# A nanobody against a bacterial lipoate–protein ligase

The surface covered by this nanobody lay on a bacterial lipoate–protein ligase, where a loop ran into a strand bearing a glutamate and a phenylalanine. Nearby were a second phenylalanine and glutamate pair and a short loop of proline and glycine.

Target sequence: MHGEYKVPGGKLVVVDLDVQNGKLANVRLSGDFFLEPPDALDLINQALEGLPADADEARLARAVQDGLPAEAELFGFTPQAVAVTIRRALA

Starting nanobody: DVQLVESGGGLVQPGGSLRLSCAASGRTFSISAMGWFRQAPGKEREFIGAISLRSGRTYYALSEKGRFTISRDNSKNTLYLQMNSLRPEDTAVYYCAAAEPLSGLSPDADYWGQGTLVTVSS

All structures and binding outcomes here were computed, and none was measured. Each round mutated the best design so far, called the template, and was compared with it. Residues are numbered sequentially along each chain, without an antibody scheme.

## Round 1: P107D

P107, in the binder's CDR3, rested against target G9. With P107D, computed binding went up sharply, and this variant became the template.

D107 lay against target P8 and G9 and made a backbone hydrogen bond to P8, while binder F47 lost its backbone bond to G9. Proline has no amide hydrogen to donate, so the gain probably owed something to freeing the backbone.

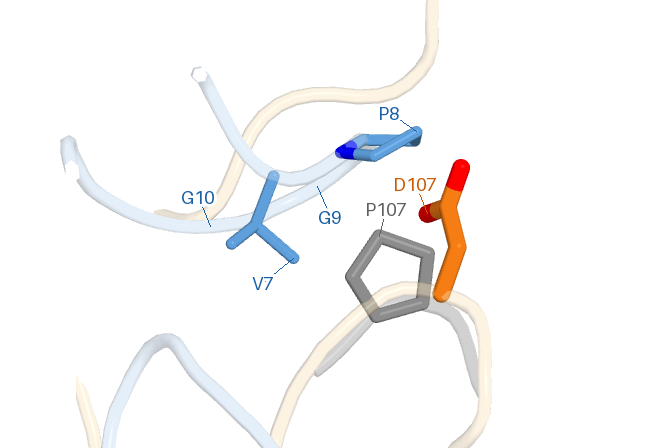
P107D beside target V7, P8, G9 and G10, with the old side chain gray, the new one orange and target residues blue. Throughout, dashed lines are the polar contacts of just the one model drawn; some don't hold up in repeat predictions, and the text doesn't count them.

## Round 2: S55A

S55A removed a CDR2 hydroxyl that hydrogen-bonded to target E36. Computed binding hardly moved, and the template was kept.

Alanine only grazed E36, but binder R57 formed a salt bridge with that glutamate. One polar interaction may have replaced the other.

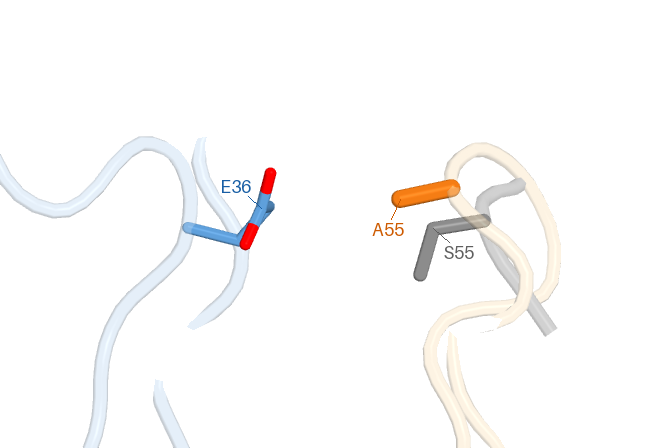
S55A beside target E36.

## Round 3: S52I and L105R

S52I replaced a CDR2 serine hydrogen-bonded to target E73. L105R replaced a CDR3 leucine that lay against target F75 and made backbone hydrogen bonds to target L74 and G76. The pair underperformed badly in silico and was dropped.

The variant could not be placed reliably on the target. Losing a hydrogen bond or pushing a charge into a hydrophobic contact could each have been responsible.

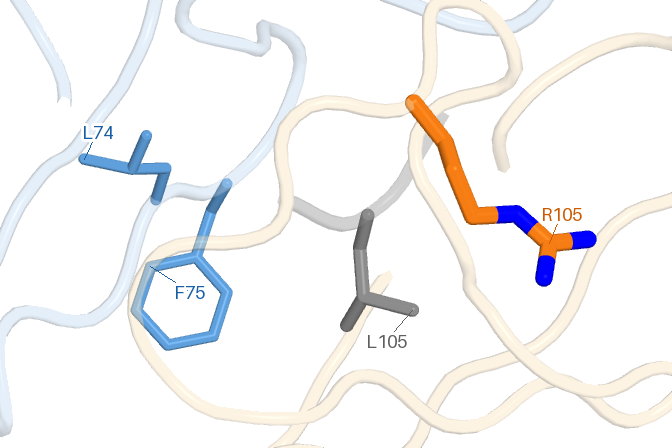
L105R, laid onto the template's pose, with target L74 and F75.

## Round 4: R54Y and L102S

R54Y changed a CDR2 arginine that touched target E71 and E73, forming a salt bridge with E71. L102S changed a CDR3 leucine nestled among target Q65, L68, A70 and A72. The result was a much poorer predicted binder.

Y54 still touched E71, without the salt bridge. S102 kept a backbone bond to A72 and added hydrogen bonds to target Q65 and P69, but binder D107 lost its bond to target P8. The missing charge pair was a plausible cause, though neither mutation was isolated.

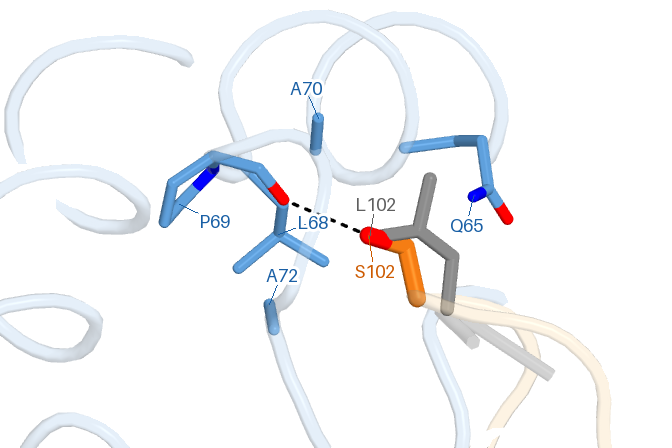
L102S among target Q65, L68, P69, A70 and A72.

## Round 5: G104S

G104S added a side chain to a CDR3 glycine that only brushed target L74, F77 and T78. Computed binding went down steeply.

No dependable pose emerged. The loop may have needed glycine here, either for its small size or for backbone angles that other residues adopt poorly.

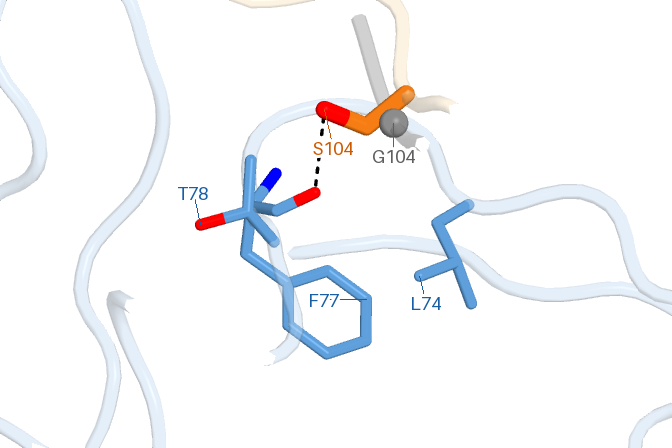
G104S near target L74, F77 and T78.

## Round 6: I51M and G104N

I51M altered a CDR2 residue at the fringe of target F75, and G104N replaced the glycine beside target L74, F77 and T78. In silico, the variant underperformed the template by a wide margin.

Its placement was uncertain. Round 5 made the loss of glycine the likelier cause, although a contribution from I51M could not be excluded.

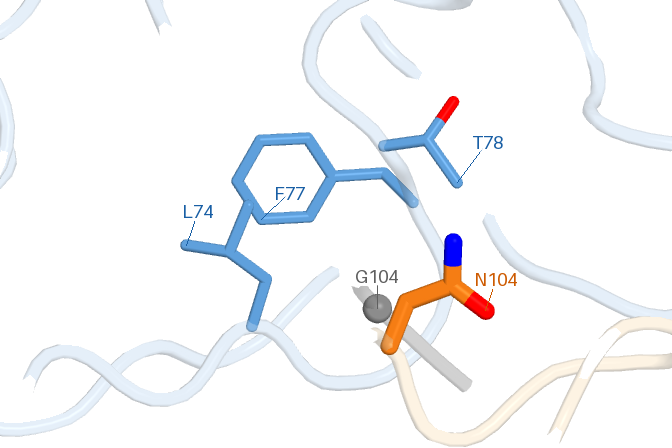
G104N near target L74, F77 and T78.

## Round 7: S106G

S106, in CDR3, made glancing contact with target V7, P8, G9, G76 and T78. S106G produced a far poorer predicted binder.

Glycine only skimmed T78. Binder P101 came away from target E71, D107 lost its bond to target P8, and framework R45 and F47 made backbone bonds to target G9. Such scattered changes suggested that a side chain here helped hold CDR3 in shape.

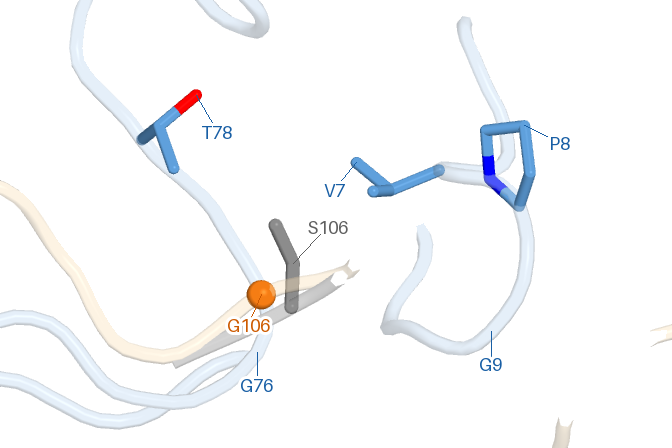
S106G with target V7, P8, G9, G76 and T78.

## Round 8: A33S

A33S added a hydroxyl to a CDR1 alanine that sat against target F75. The variant outperformed the template in silico and replaced it, carrying P107D along.

S33 sat against the same ring and gained no evident hydrogen bond, so the contacts did not explain the improvement.

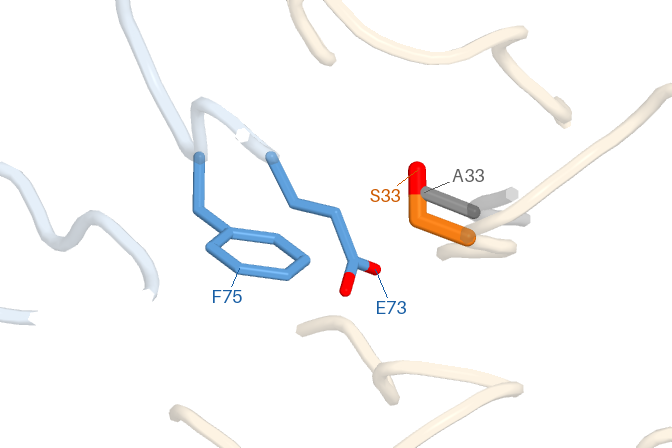
A33S beside target E73 and F75.

## Round 9: L102G and S103K

In CDR3, L102G removed the side chain lying against target L68, A70 and A72, while S103K replaced a serine that scarcely reached target T78. Computed binding went down a long way.

G102 made backbone bonds to target A72 and Q65, but the leucine's packing was gone, as was that of binder P101 on target E71. K103 merely brushed target Q65, T78 and P79. Lost packing, an unpaired charge or both may have been to blame.

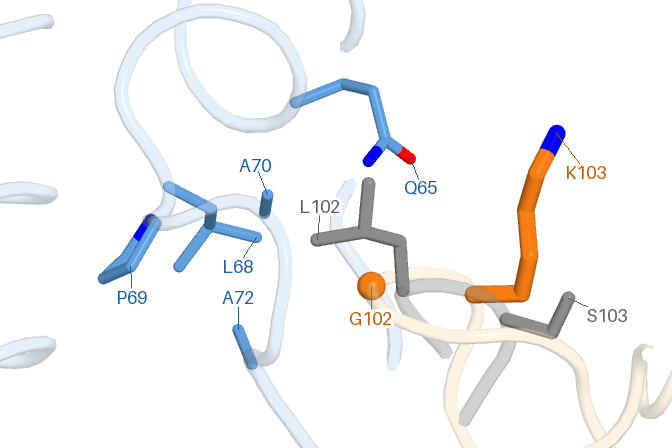
L102G and S103K with target Q65, L68, P69, A70 and A72.

## Round 10: R57K and S106W

R57K changed a CDR2 arginine in light contact with target E36. S106W changed the serine lying loosely between the target's V7–G9 stretch and its G76 and T78. This was a much poorer predicted binder.

There was no trustworthy pose to inspect. Since lysine preserved the charge, crowding by tryptophan seemed the likelier explanation.

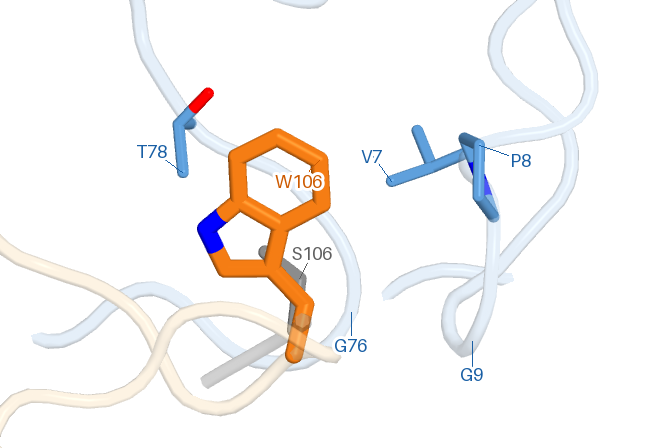
S106W with target V7, P8, G9, G76 and T78.

## Round 11: L102G and S106T

L102G again removed the leucine from target L68, A70 and A72, now alongside S106T at the serine skimming target V7 and G76. Computed binding was essentially unchanged, and the template stayed.

G102 kept only its backbone bond to A72, whereas T106 settled against target V7, G76, F77 and T78. That packing may have offset the missing leucine. Alternatively, the leucine mattered little and lysine did the damage in round 9.

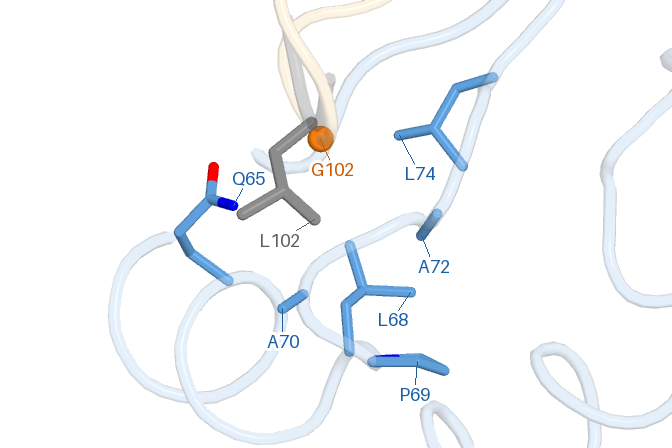
L102G with target Q65, L68, P69, A70, A72 and L74.

## Round 12: R54L and L102V

R54L removed the arginine paired with target E71, and L102V shortened the side chain against target L68, A70 and A72. The combination heavily underperformed in silico.

L54 touched target E73, and V102 touched target Q65 and L68. Binder S52 and D107 lost their hydrogen bonds to target E36 and P8, respectively. Both variants lacking R54 had now fared badly, hinting that its charge suited this acidic patch, but both had also changed L102.

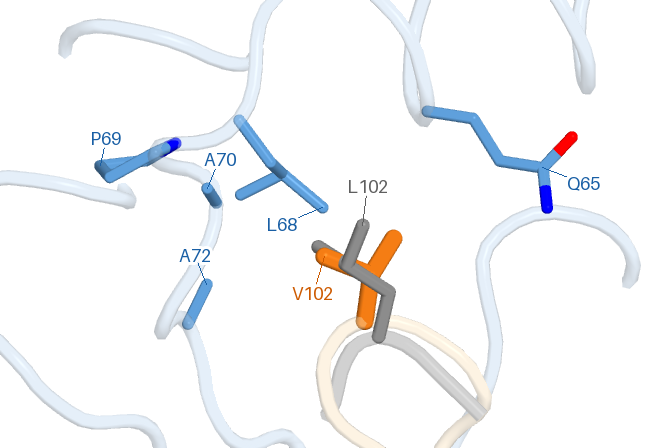
L102V among target Q65, L68, P69, A70 and A72.

## Round 13: L105S

L105S put a small polar residue in place of the leucine that covered target F75 and bonded to the backbone on either side of it. Computed binding went down drastically.

The complex had no well-defined pose. Hydrophobic bulk against F75 probably supported the backbone pairing, a reading that also fitted round 3.

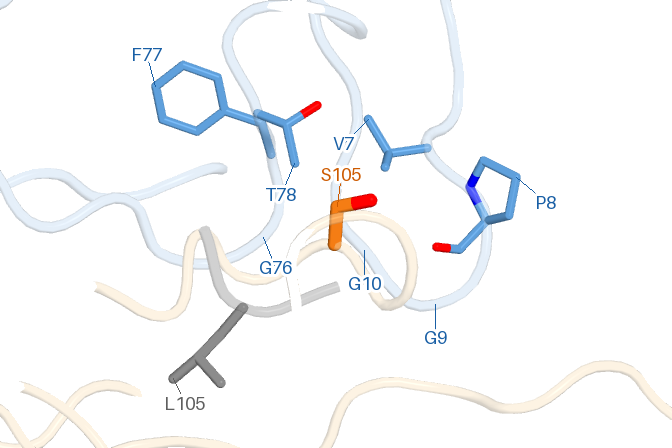
L105S, laid onto the template's pose, with target V7–G10 and G76–T78.

## Round 14: L105M and S106T

L105M exchanged the leucine on target F75 for methionine, and S106T added a methyl group to the serine grazing target V7 and G76. The variant was a better predicted binder, and both mutations joined the template.

M105 preserved the F75 contact and the backbone bonds to target L74 and G76. T106 fitted against target V7, G76 and F77, although binder S52 lost its bond to target E36. Methionine apparently filled leucine's role while threonine added packing, but their shares of the gain could not be separated.

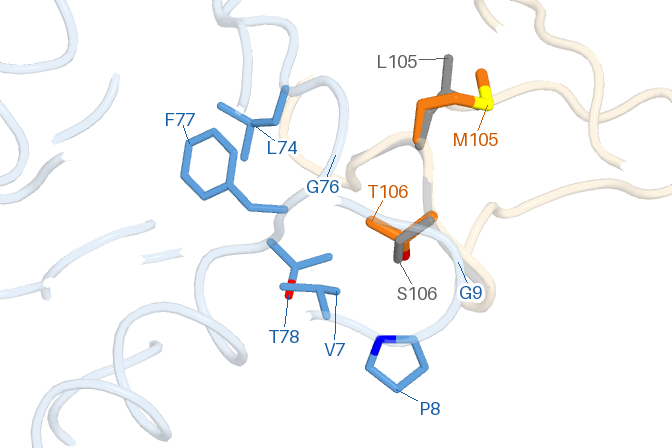
L105M and S106T with target V7–G9, L74 and G76–T78.

## Round 15: Y59M

Y59, in CDR2, lay against target F34, E36 and F75 and hydrogen-bonded to E36. Y59M underperformed in silico.

Methionine still reached both phenylalanines but lost the E36 interactions, and a new salt bridge from binder R57 to E36 apparently did not compensate. Tyrosine probably suited this mixed patch by offering both a ring and a hydroxyl.

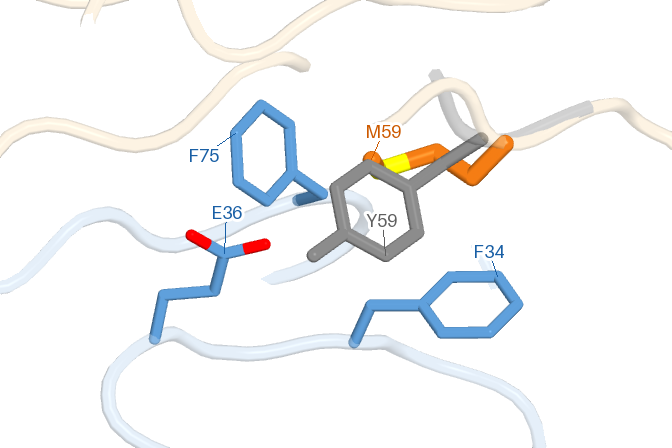
Y59M against target F34, E36 and F75.

## Round 16: S32T and G104N

S32T enlarged a CDR1 serine resting on target E73, and G104N again replaced the glycine near target L74, F77 and T78. Together they made a far poorer predicted binder.

T32 barely reached E73. N104 pressed against L74 and T78, while binder P101 lost target E71, and L102 lost both target L68 and its backbone bond to target A72. The asparagine may have levered the loop away, consistent with the earlier replacements of G104.

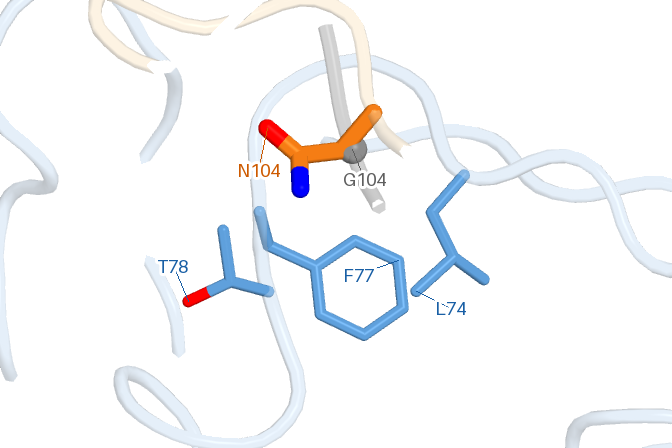
G104N beside target L74, F77 and T78.

## Round 17: S33G

S33G removed the CDR1 side chain touching target F75. Computed binding held about level, and the template kept its serine.

G33 only brushed target E73, while binder F47 gained contact with target K11 and S52 regained its bond to target E36. These may have compensated, but why alanine did less well than serine remained unexplained.

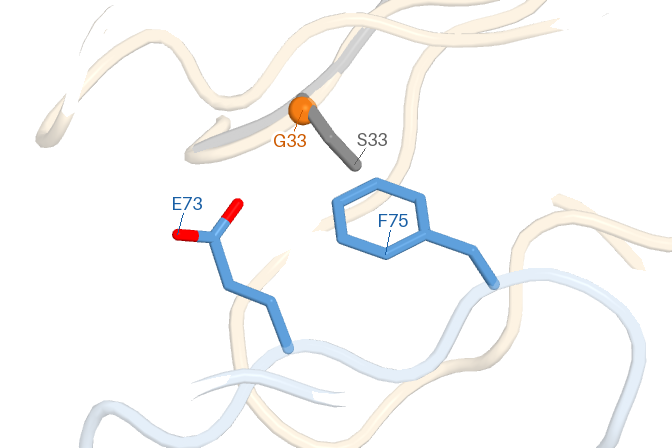
S33G beside target E73 and F75.

## The final design and what the predictions favor

The best design came from round 14 and carried A33S, L105M, S106T and P107D. It far outperformed the start in silico, with a confidently modelled interface.

Final nanobody: DVQLVESGGGLVQPGGSLRLSCAASGRTFSISSMGWFRQAPGKEREFIGAISLRSGRTYYALSEKGRFTISRDNSKNTLYLQMNSLRPEDTAVYYCAAAEPLSGMTDDADYWGQGTLVTVSS

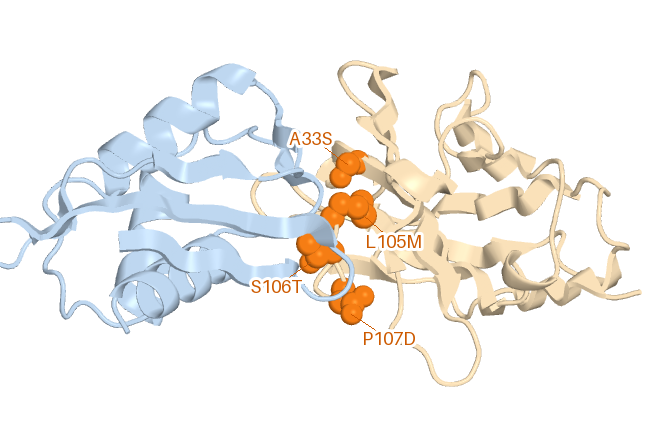
The final complex, with the target pale blue, the binder pale orange and side chains that differ from the start as orange spheres.

The predictions favor a CDR3 that bonds backbone to backbone with the target: binder position 102 to target A72, 105 to L74 and G76, and 107 to P8. Within that loop they favor glycine at 104, leucine or methionine against target F75 at 105, serine or threonine at 106, and aspartate over proline at 107. Leucine remains the safest choice at 102, although glycine was tolerated alongside T106.

Elsewhere on the binder, they favor tyrosine at 59 to span target F34, E36 and F75, serine or glycine at 33 and, less certainly, arginine at 54 near target E71. The hydroxyl at 55 appears dispensable. They argue against a side chain at 104, a polar residue at 105 and glycine at 106 and, on the evidence of paired mutations only, against a positive charge at 103 or 105 or a bulky ring at 106.